The target was an NTP pyrophosphohydrolase from Streptococcus sanguinis, a family that includes oxidative damage repair enzymes; the sequence used may be a single domain of it. Every structure and every effect on binding described here was computed, and none was measured at the bench.

Target sequence: MTVKLISHTLIEKEGKYLLIKRSKIKRGLPNVYPSYWDIPGGSVEENELPREAALREAMEEVNQKILIDKIIHEDSQFDASKDTVFTRLVYAGRITEQRDIILVP

The starting binder was a minibinder of 82 residues.

Starting binder sequence: EEDPFEALLRLSPKRGRISRFVLEAIFNNLGATEEERRRQRAANRSGDDDPTTSFDADIEETLWLELPEELRRRRRRRRRRQ

Folding the sequences together gives this model.
Amino acid sequence: MTVKLISHTLIEKEGKYLLIKRSKIKRGLPNVYPSYWDIPGGSVEENELPREAALREAMEEVNQKILIDKIIHEDSQFDASKDTVFTRLVYAGRITEQRDIILVP
Amino acid sequence: EEDPFEALLRLSPKRGRISRFVLEAIFNNLGATEEERRRQRAANRSGDDDPTTSFDADIEETLWLELPEELRRRRRRRRRRQ
């Protein structure tokens, strides 16, 4: 059994939160969870700390530099098909400089 | 009397629903009471989705979610105390 960490950030600016919607098509296949609003984030990579992953994903996915304040939510689920426990770590974060939102195709 | 979190959950069908874990994070960041959480969990049927496996998809849209005035006031009070 494997445990994988996923880092997300709830990004705040001026009383608003940045949400994202992921594509209905994932690498030529239907995305299992289309249509729900999500937040920036992704898998913590090899030799990477969860907070580093949160910073990297904010830049990669939405072109934002953020400052992480604290963890605000955690949950875990077991995926029997992959024999893996997925644990999400959600941070509260703030934008540190004005940047355009840029989506990666 | 309307629960301020209920106004948040009335996103139009055009914008879709908010993932459960995102709502929980928002509730935590705003200091929702147990009663507020319980009420919204009961009213907001789970999508029965498993969001732990969908984070690898490309992003097609973004939204700056503006909080209802009561929640914005609550957030400002919490920040001043930190």

In the modelled complex, the starting binder met the target in three places. Its strand, residues 60 to 66, paired backbone to backbone with the target strand around L19 and K21, while binder W64 lay across target K13, K16, Y17, L18, I95 and I101. Its second helix set F21, V22, A25 and I26 against a largely nonpolar surface that included target H8, L10, I39, I72 and V90, with N28 and N29 adding hydrogen bonds. Before that helix, a loop around binder R17 and S19 ran along target Y36 and W37. Each trial below altered the best design so far, called the incumbent.

The first trial was F55E+W64Q. Binder F55, in a loop, rested on target I6, and binder W64, in the strand, covered the six residues listed above. Now, when it comes to F55E+W64Q, binding to the target was predicted to get worse, so the starting design remained the incumbent. E55 had no lasting contact, and Q64 kept only target K16 and I101. The likely reason is the loss of nonpolar and aromatic surface, though the two changes were not separated.

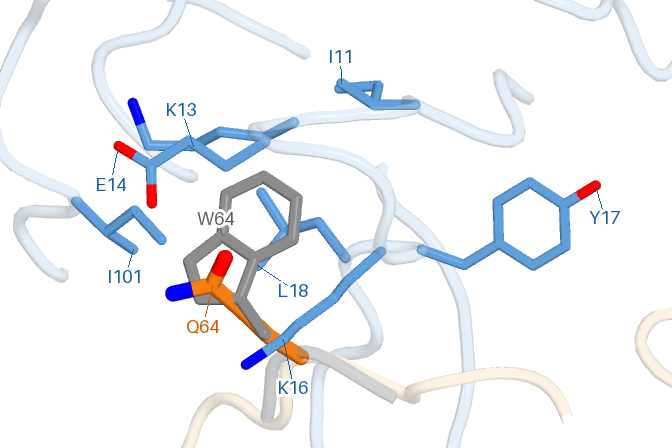
Close-up of W64Q with the old side chain in gray, the new one in orange and target residues, including K13, K16, Y17, L18 and I101, in blue. Here and below, any dashes link polar atoms that lie close in one sampled model; the description keeps to bonds found in a majority of the models.

The next trial was V22M+F55K. Binder V22, on the second helix, sat against target D38 and I39; F55 again touched I6. The computed annotation for V22M+F55K was: probably a much worse binder. The incumbent stood. M22 actually reached more of the target, adding L19 and W37, while K55 made only fleeting contact with S43. Hydrogen bonds from binder R15 to target K21 and from binder S19 to target W37 also disappeared. One plausible reading is that the longer side chain disturbed the neighboring loop, but the pair leaves this open.

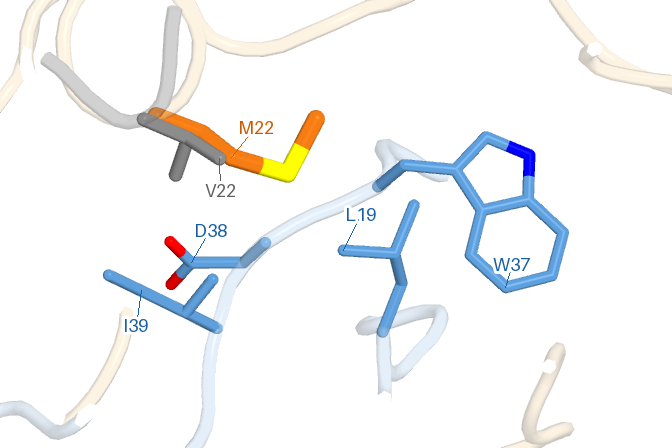
Close-up of V22M beside target L19, W37, D38 and I39.

Then came F21S+F55A. Binder F21, on the second helix, was a broad contact, covering target H8, D38, I39, R88 and V90, and F55 still lay on I6. Against the target, the F21S+F55A variant was predicted to perform worse than the incumbent, which was kept. S21 touched only R88, and A55 had little more than a glancing contact with target E61. Two aromatic side chains had been replaced by small ones, and the lost nonpolar surface probably mattered, in shares that cannot be assigned.

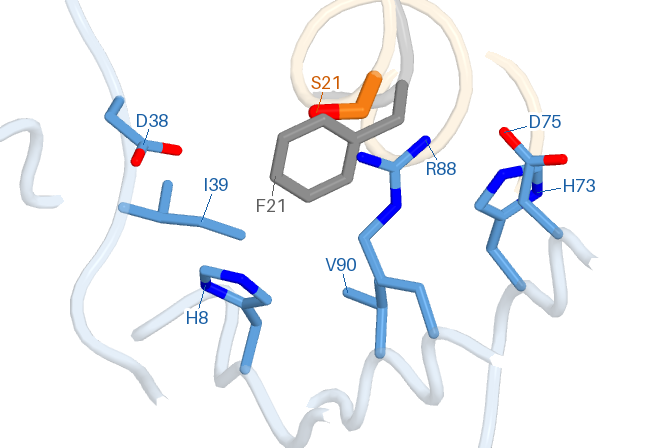
Close-up of F21S with target H8, D38, I39, H73, D75, R88 and V90.

A25S+I26V changed two neighbors on the second helix. Binder A25 sat on target I72 and V90, and I26 on L10 and Y17. Relative to the incumbent, A25S+I26V was predicted to weaken the association with the target, and it was not carried forward. V26 kept both of its partners, whereas S25 was left with only slight contacts. A polar hydroxyl in a nonpolar patch may explain this, although the slightly smaller V26 could have contributed.

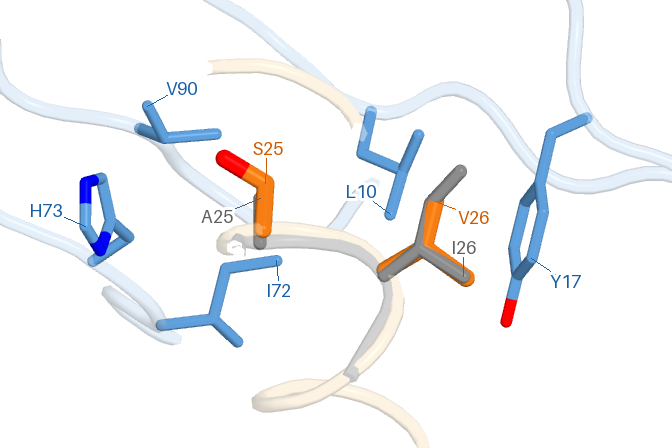
Close-up of A25S and I26V against target L10, Y17, I72, H73 and V90.

N29D was tried alone. Binder N29, on the second helix, hydrogen-bonded to target Y17 and lay against L10 and I72. Now, when it comes to N29D, binding to the target was predicted to get better, and the variant became the incumbent. D29 kept the hydrogen bond to Y17 and the contact with I72. Elsewhere, binder P51 gained contact with target F86, while binder R79 lost its salt bridge to target E12. These contacts do not clearly explain the gain.

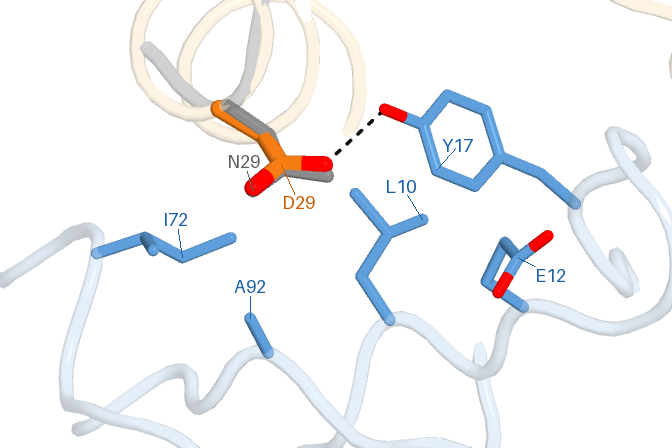
Close-up of N29D near target L10, E12, Y17, I72 and A92.

E60A addressed the binder strand. E60 paired with target K21 through its backbone, and its side chain rested on R22 and S23. The computed annotation for E60A was: probably a neutral change. The N29D design remained the incumbent. A60 lost the side-chain contacts but kept the backbone pairing, which suggests that the pairing, available to any side chain here, was the more important part.

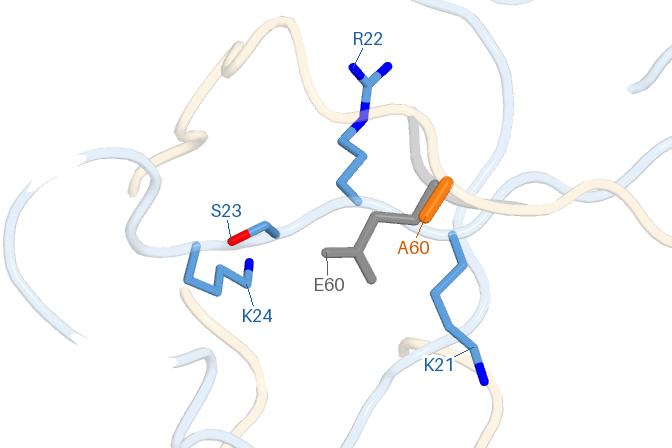
Close-up of E60A with target K21, R22, S23 and K24.

F21V returned to the second helix, where the incumbent's F21 still covered target H8, D38, I39, R88 and V90. Against the target, the F21V variant was predicted to perform on par with the incumbent, which was retained. V21 touched only D75 and R88, and a few contacts elsewhere were lost as well. Valine is smaller but still nonpolar, which may be why the reduced contact carried no predicted cost.

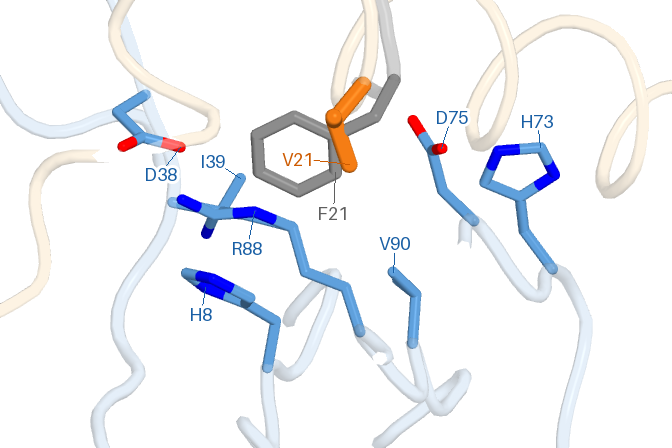
Close-up of F21V with target H8, D38, I39, H73, D75, R88 and V90.

F21T+N28H changed that same phenylalanine together with binder N28, whose side chain hydrogen-bonded to the backbone of target I72. Relative to the incumbent, F21T+N28H was predicted to weaken the association with the target, and it was set aside. H28 kept the bond to I72 and added contacts with H73, including a hydrogen bond. T21 touched only R88. The loss of nonpolar surface at position 21 is a reasonable suspect, but H28 cannot be excluded.

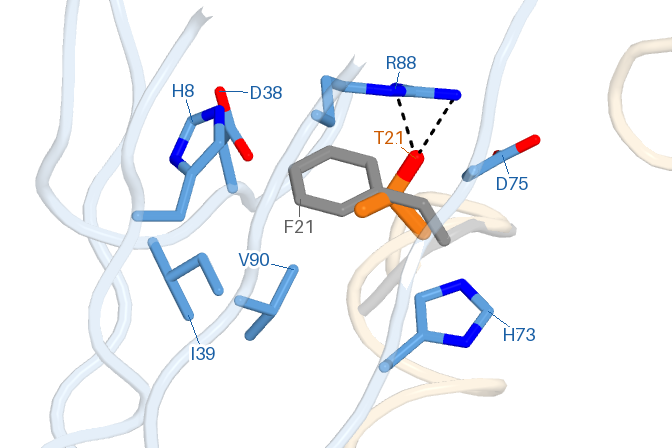
Close-up of F21T with target H8, D38, I39, H73, D75, R88 and V90.

S54I+R72D paired a loop change with one on the binder's last helix. S54 had only loose contacts with the target, while the side chain of R72 hydrogen-bonded to the backbone of target E14. Now, when it comes to S54I+R72D, binding to the target was predicted to stay where it was, and so did the incumbent. I54 remained loosely placed, near R22, S23 and K24, and D72 lost the hydrogen bond. Neither site seems to have carried much of the predicted binding, unless opposing effects cancelled.

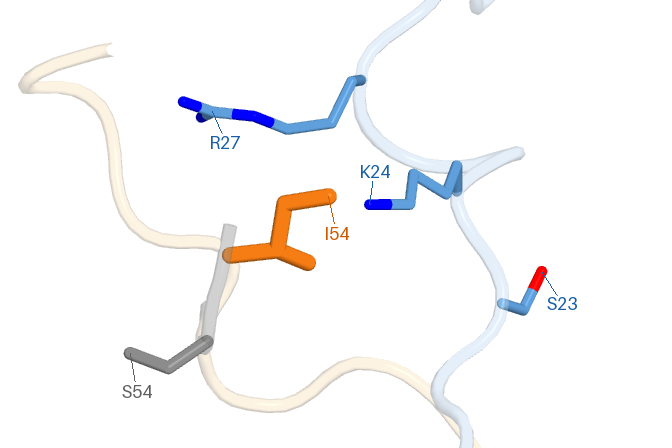
Close-up of S54I, with the old binder laid onto the new pose, near target S23, K24 and R27.

G47L put a large nonpolar side chain on a binder loop where G47 had only brushed target Y36. The computed annotation for G47L was: probably a neutral change. The incumbent was unchanged. L47 did no more than graze Y36 either, so the added bulk apparently found no useful surface.

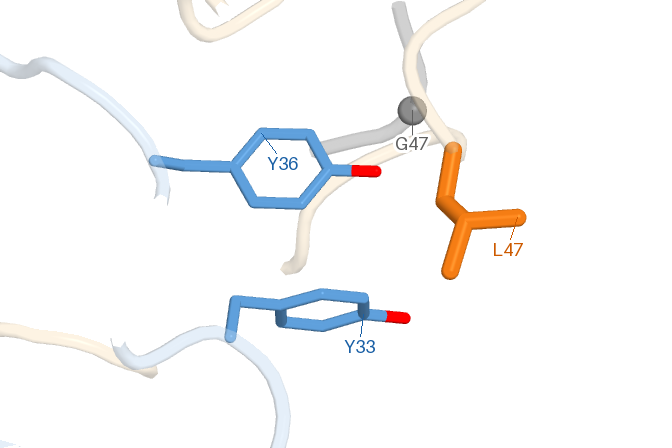
Close-up of G47L with target Y33 and Y36.

D48L+E61A combined a loop residue that made no lasting contact, D48, with a strand residue, E61, which paired with target K21 through its backbone and lay against W37. Against the target, the D48L+E61A variant was predicted to perform on par with the incumbent, which was kept. L48 gained contact with Y33 and Y36, and A61 retained both the pairing and W37. The preserved strand contacts fit a neutral result, though the two effects were not isolated.

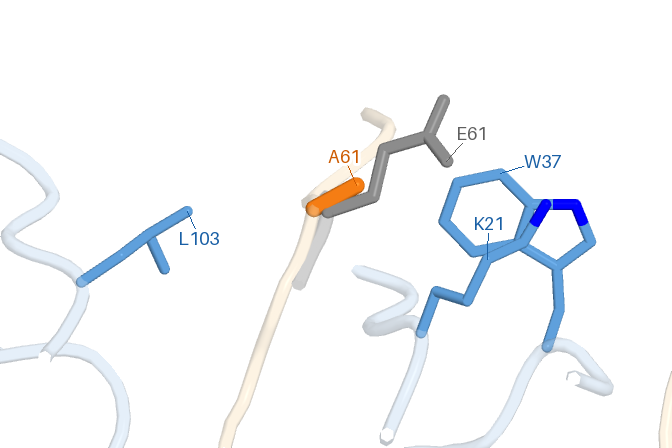
Close-up of E61A with target K21, W37 and L103.

P13I+L67I joined a first-helix residue, P13, which had no lasting contact, with L67, just after the binder strand. L67 paired with target G15 through its backbone and covered G15 and Y17. Relative to the incumbent, P13I+L67I was predicted to strengthen the association with the target, and it became the new incumbent. I67 kept those contacts and added E12. I13 still touched nothing, but nearby binder L8 reached Y17 and the backbone of binder S12 bonded to W37. Better nonpolar coverage around Y17 may have helped; how much each change gave is unknown.

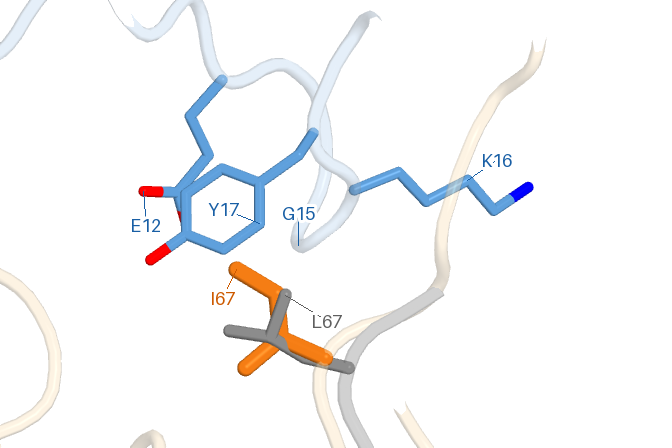
Close-up of L67I with target E12, G15, K16 and Y17.

E66I changed the last residue of the binder strand, where E66 lay along target K16. Now, when it comes to E66I, binding to the target was predicted to stay where it was, and the P13I+L67I design remained the incumbent. I66 still rested on K16, and binder I67 now touched it too. Contact with the lysine's carbon chain may have made up for the lost negative charge.

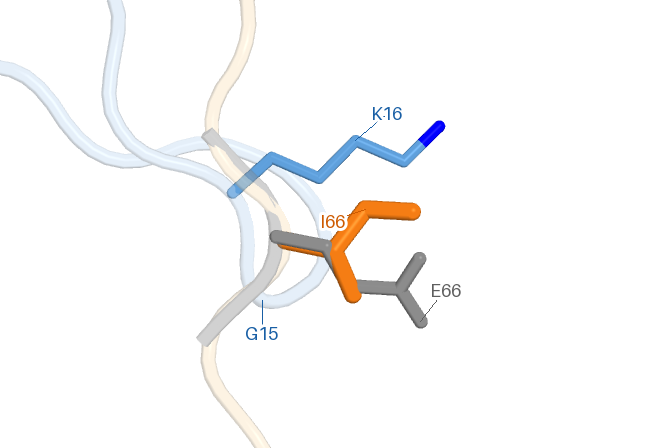
Close-up of E66I with target G15 and K16.

D58E lengthened an acidic loop residue. D58 paired with target S23 through its backbone and touched P105. The computed annotation for D58E was: probably a neutral change. The incumbent stood. E58 kept the pairing but lost P105. Charge and backbone contact were both preserved, which may be why little changed.

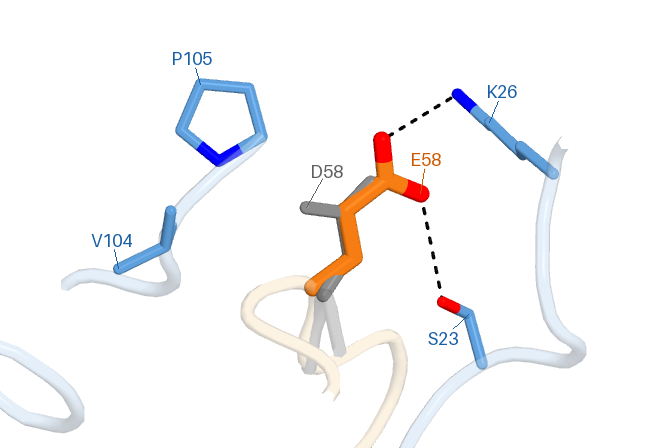
Close-up of D58E with target S23, K26, V104 and P105.

T62V worked on the strand, where T62 lay against target L18. Against the target, the T62V variant was predicted to perform on par with the incumbent, which was not replaced. V62 kept L18 and added I101 and L103. The extra nonpolar contact brought no predicted gain, and the contacts do not say why.

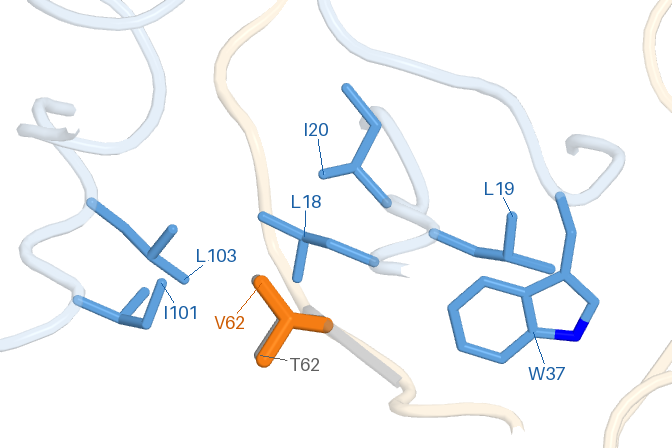
Close-up of T62V with target L18, L19, I20, W37, I101 and L103.

D29S+I67Q altered two positions changed earlier. D29 hydrogen-bonded to target Y17 and touched L10 and I72, with the like charge of E12 close by; I67 covered E12, G15 and Y17 and paired with G15. Relative to the incumbent, D29S+I67Q was predicted to weaken the association with the target greatly, and it was rejected. S29 kept only the bond to Y17. Q67 retained its pairing and gained a hydrogen bond to E12, but binder L8 lost Y17, and backbone bonds from binder S12 and R15 vanished. Lost nonpolar contact is a likely factor, without a way to divide the blame.

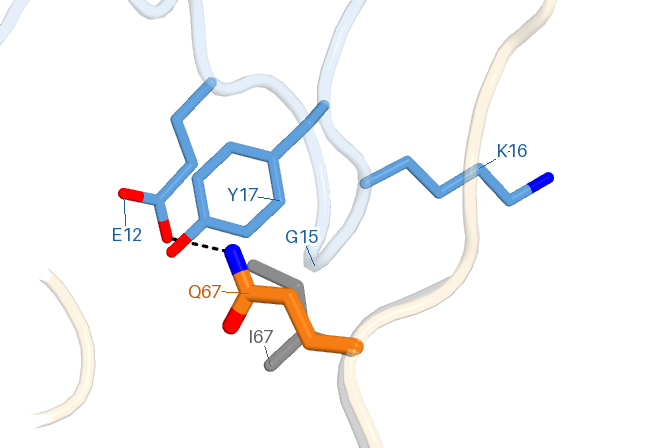
Close-up of I67Q with target E12, G15, K16 and Y17.

E66Q removed the charge from the residue lying on target K16. Now, when it comes to E66Q, binding to the target was predicted to stay where it was, and the incumbent was kept. Q66 still lay on K16 and added a side-chain hydrogen bond to the backbone of G15. That bond may have offset the lost charge.

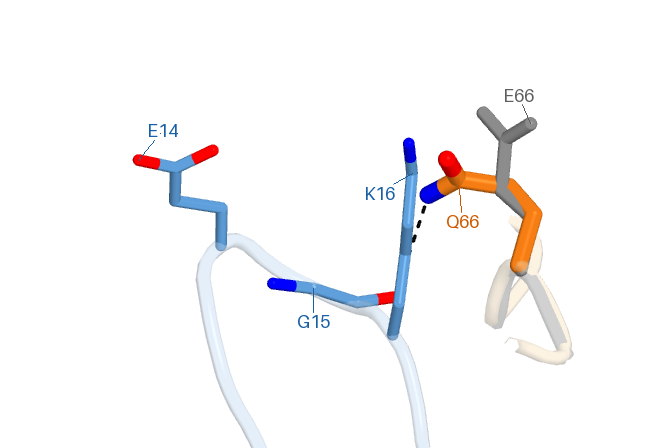
Close-up of E66Q with target E14, G15 and K16.

The best design overall was therefore the one carrying N29D, P13I and L67I, predicted to bind far better than the starting design.

Final binder sequence: EEDPFEALLRLSIKRGRISRFVLEAIFNDLGATEEERRRQRAANRSGDDDPTTSFDADIEETLWLEIPEELRRRRRRRRRRQ

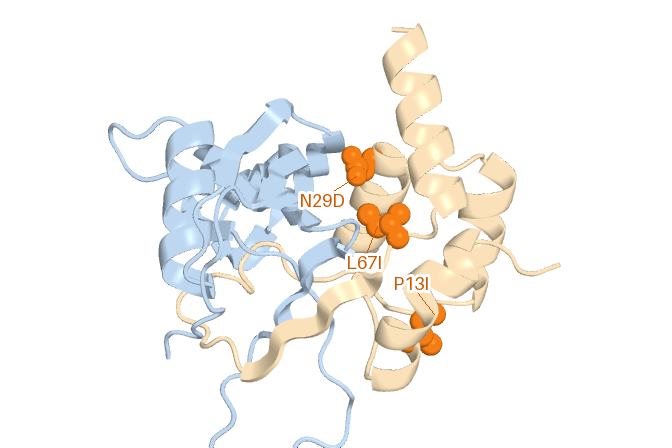
The whole final complex, with the target in pale blue, the binder in pale orange and the side chains that differ from the start shown as orange spheres.

Taken together, the predictions favor a binder that offers this target a nonpolar helix face beside a well-paired strand. At position 21, phenylalanine or valine served equally well, while serine and threonine appeared only in weaker pairs, so a nonpolar side chain looks safest. Positions 25 and 26 probably want small and medium nonpolar residues respectively, with serine at 25 the more doubtful choice. At position 29, aspartate was favored over asparagine on its own; serine there appeared only in a much weaker pair. Position 67 seems to suit isoleucine, with glutamine best avoided, although both were tested alongside other changes. W64 is worth keeping for its broad contact, and V22 is best left alone, but each was tested only together with a change at F55, whose own role stays unresolved.

Along the strand and its approach, positions 58, 60 and 66 tolerated every change tried, and 61 seemed to as well, consistent with backbone pairing doing much of the work at 58, 60 and 61. Extra nonpolar bulk at positions 47 and 62 brought no predicted benefit. What the predictions warn against most is placing polar side chains in the nonpolar contacts around target L10, Y17, I72 and V90, and assuming that a new contact must mean tighter binding.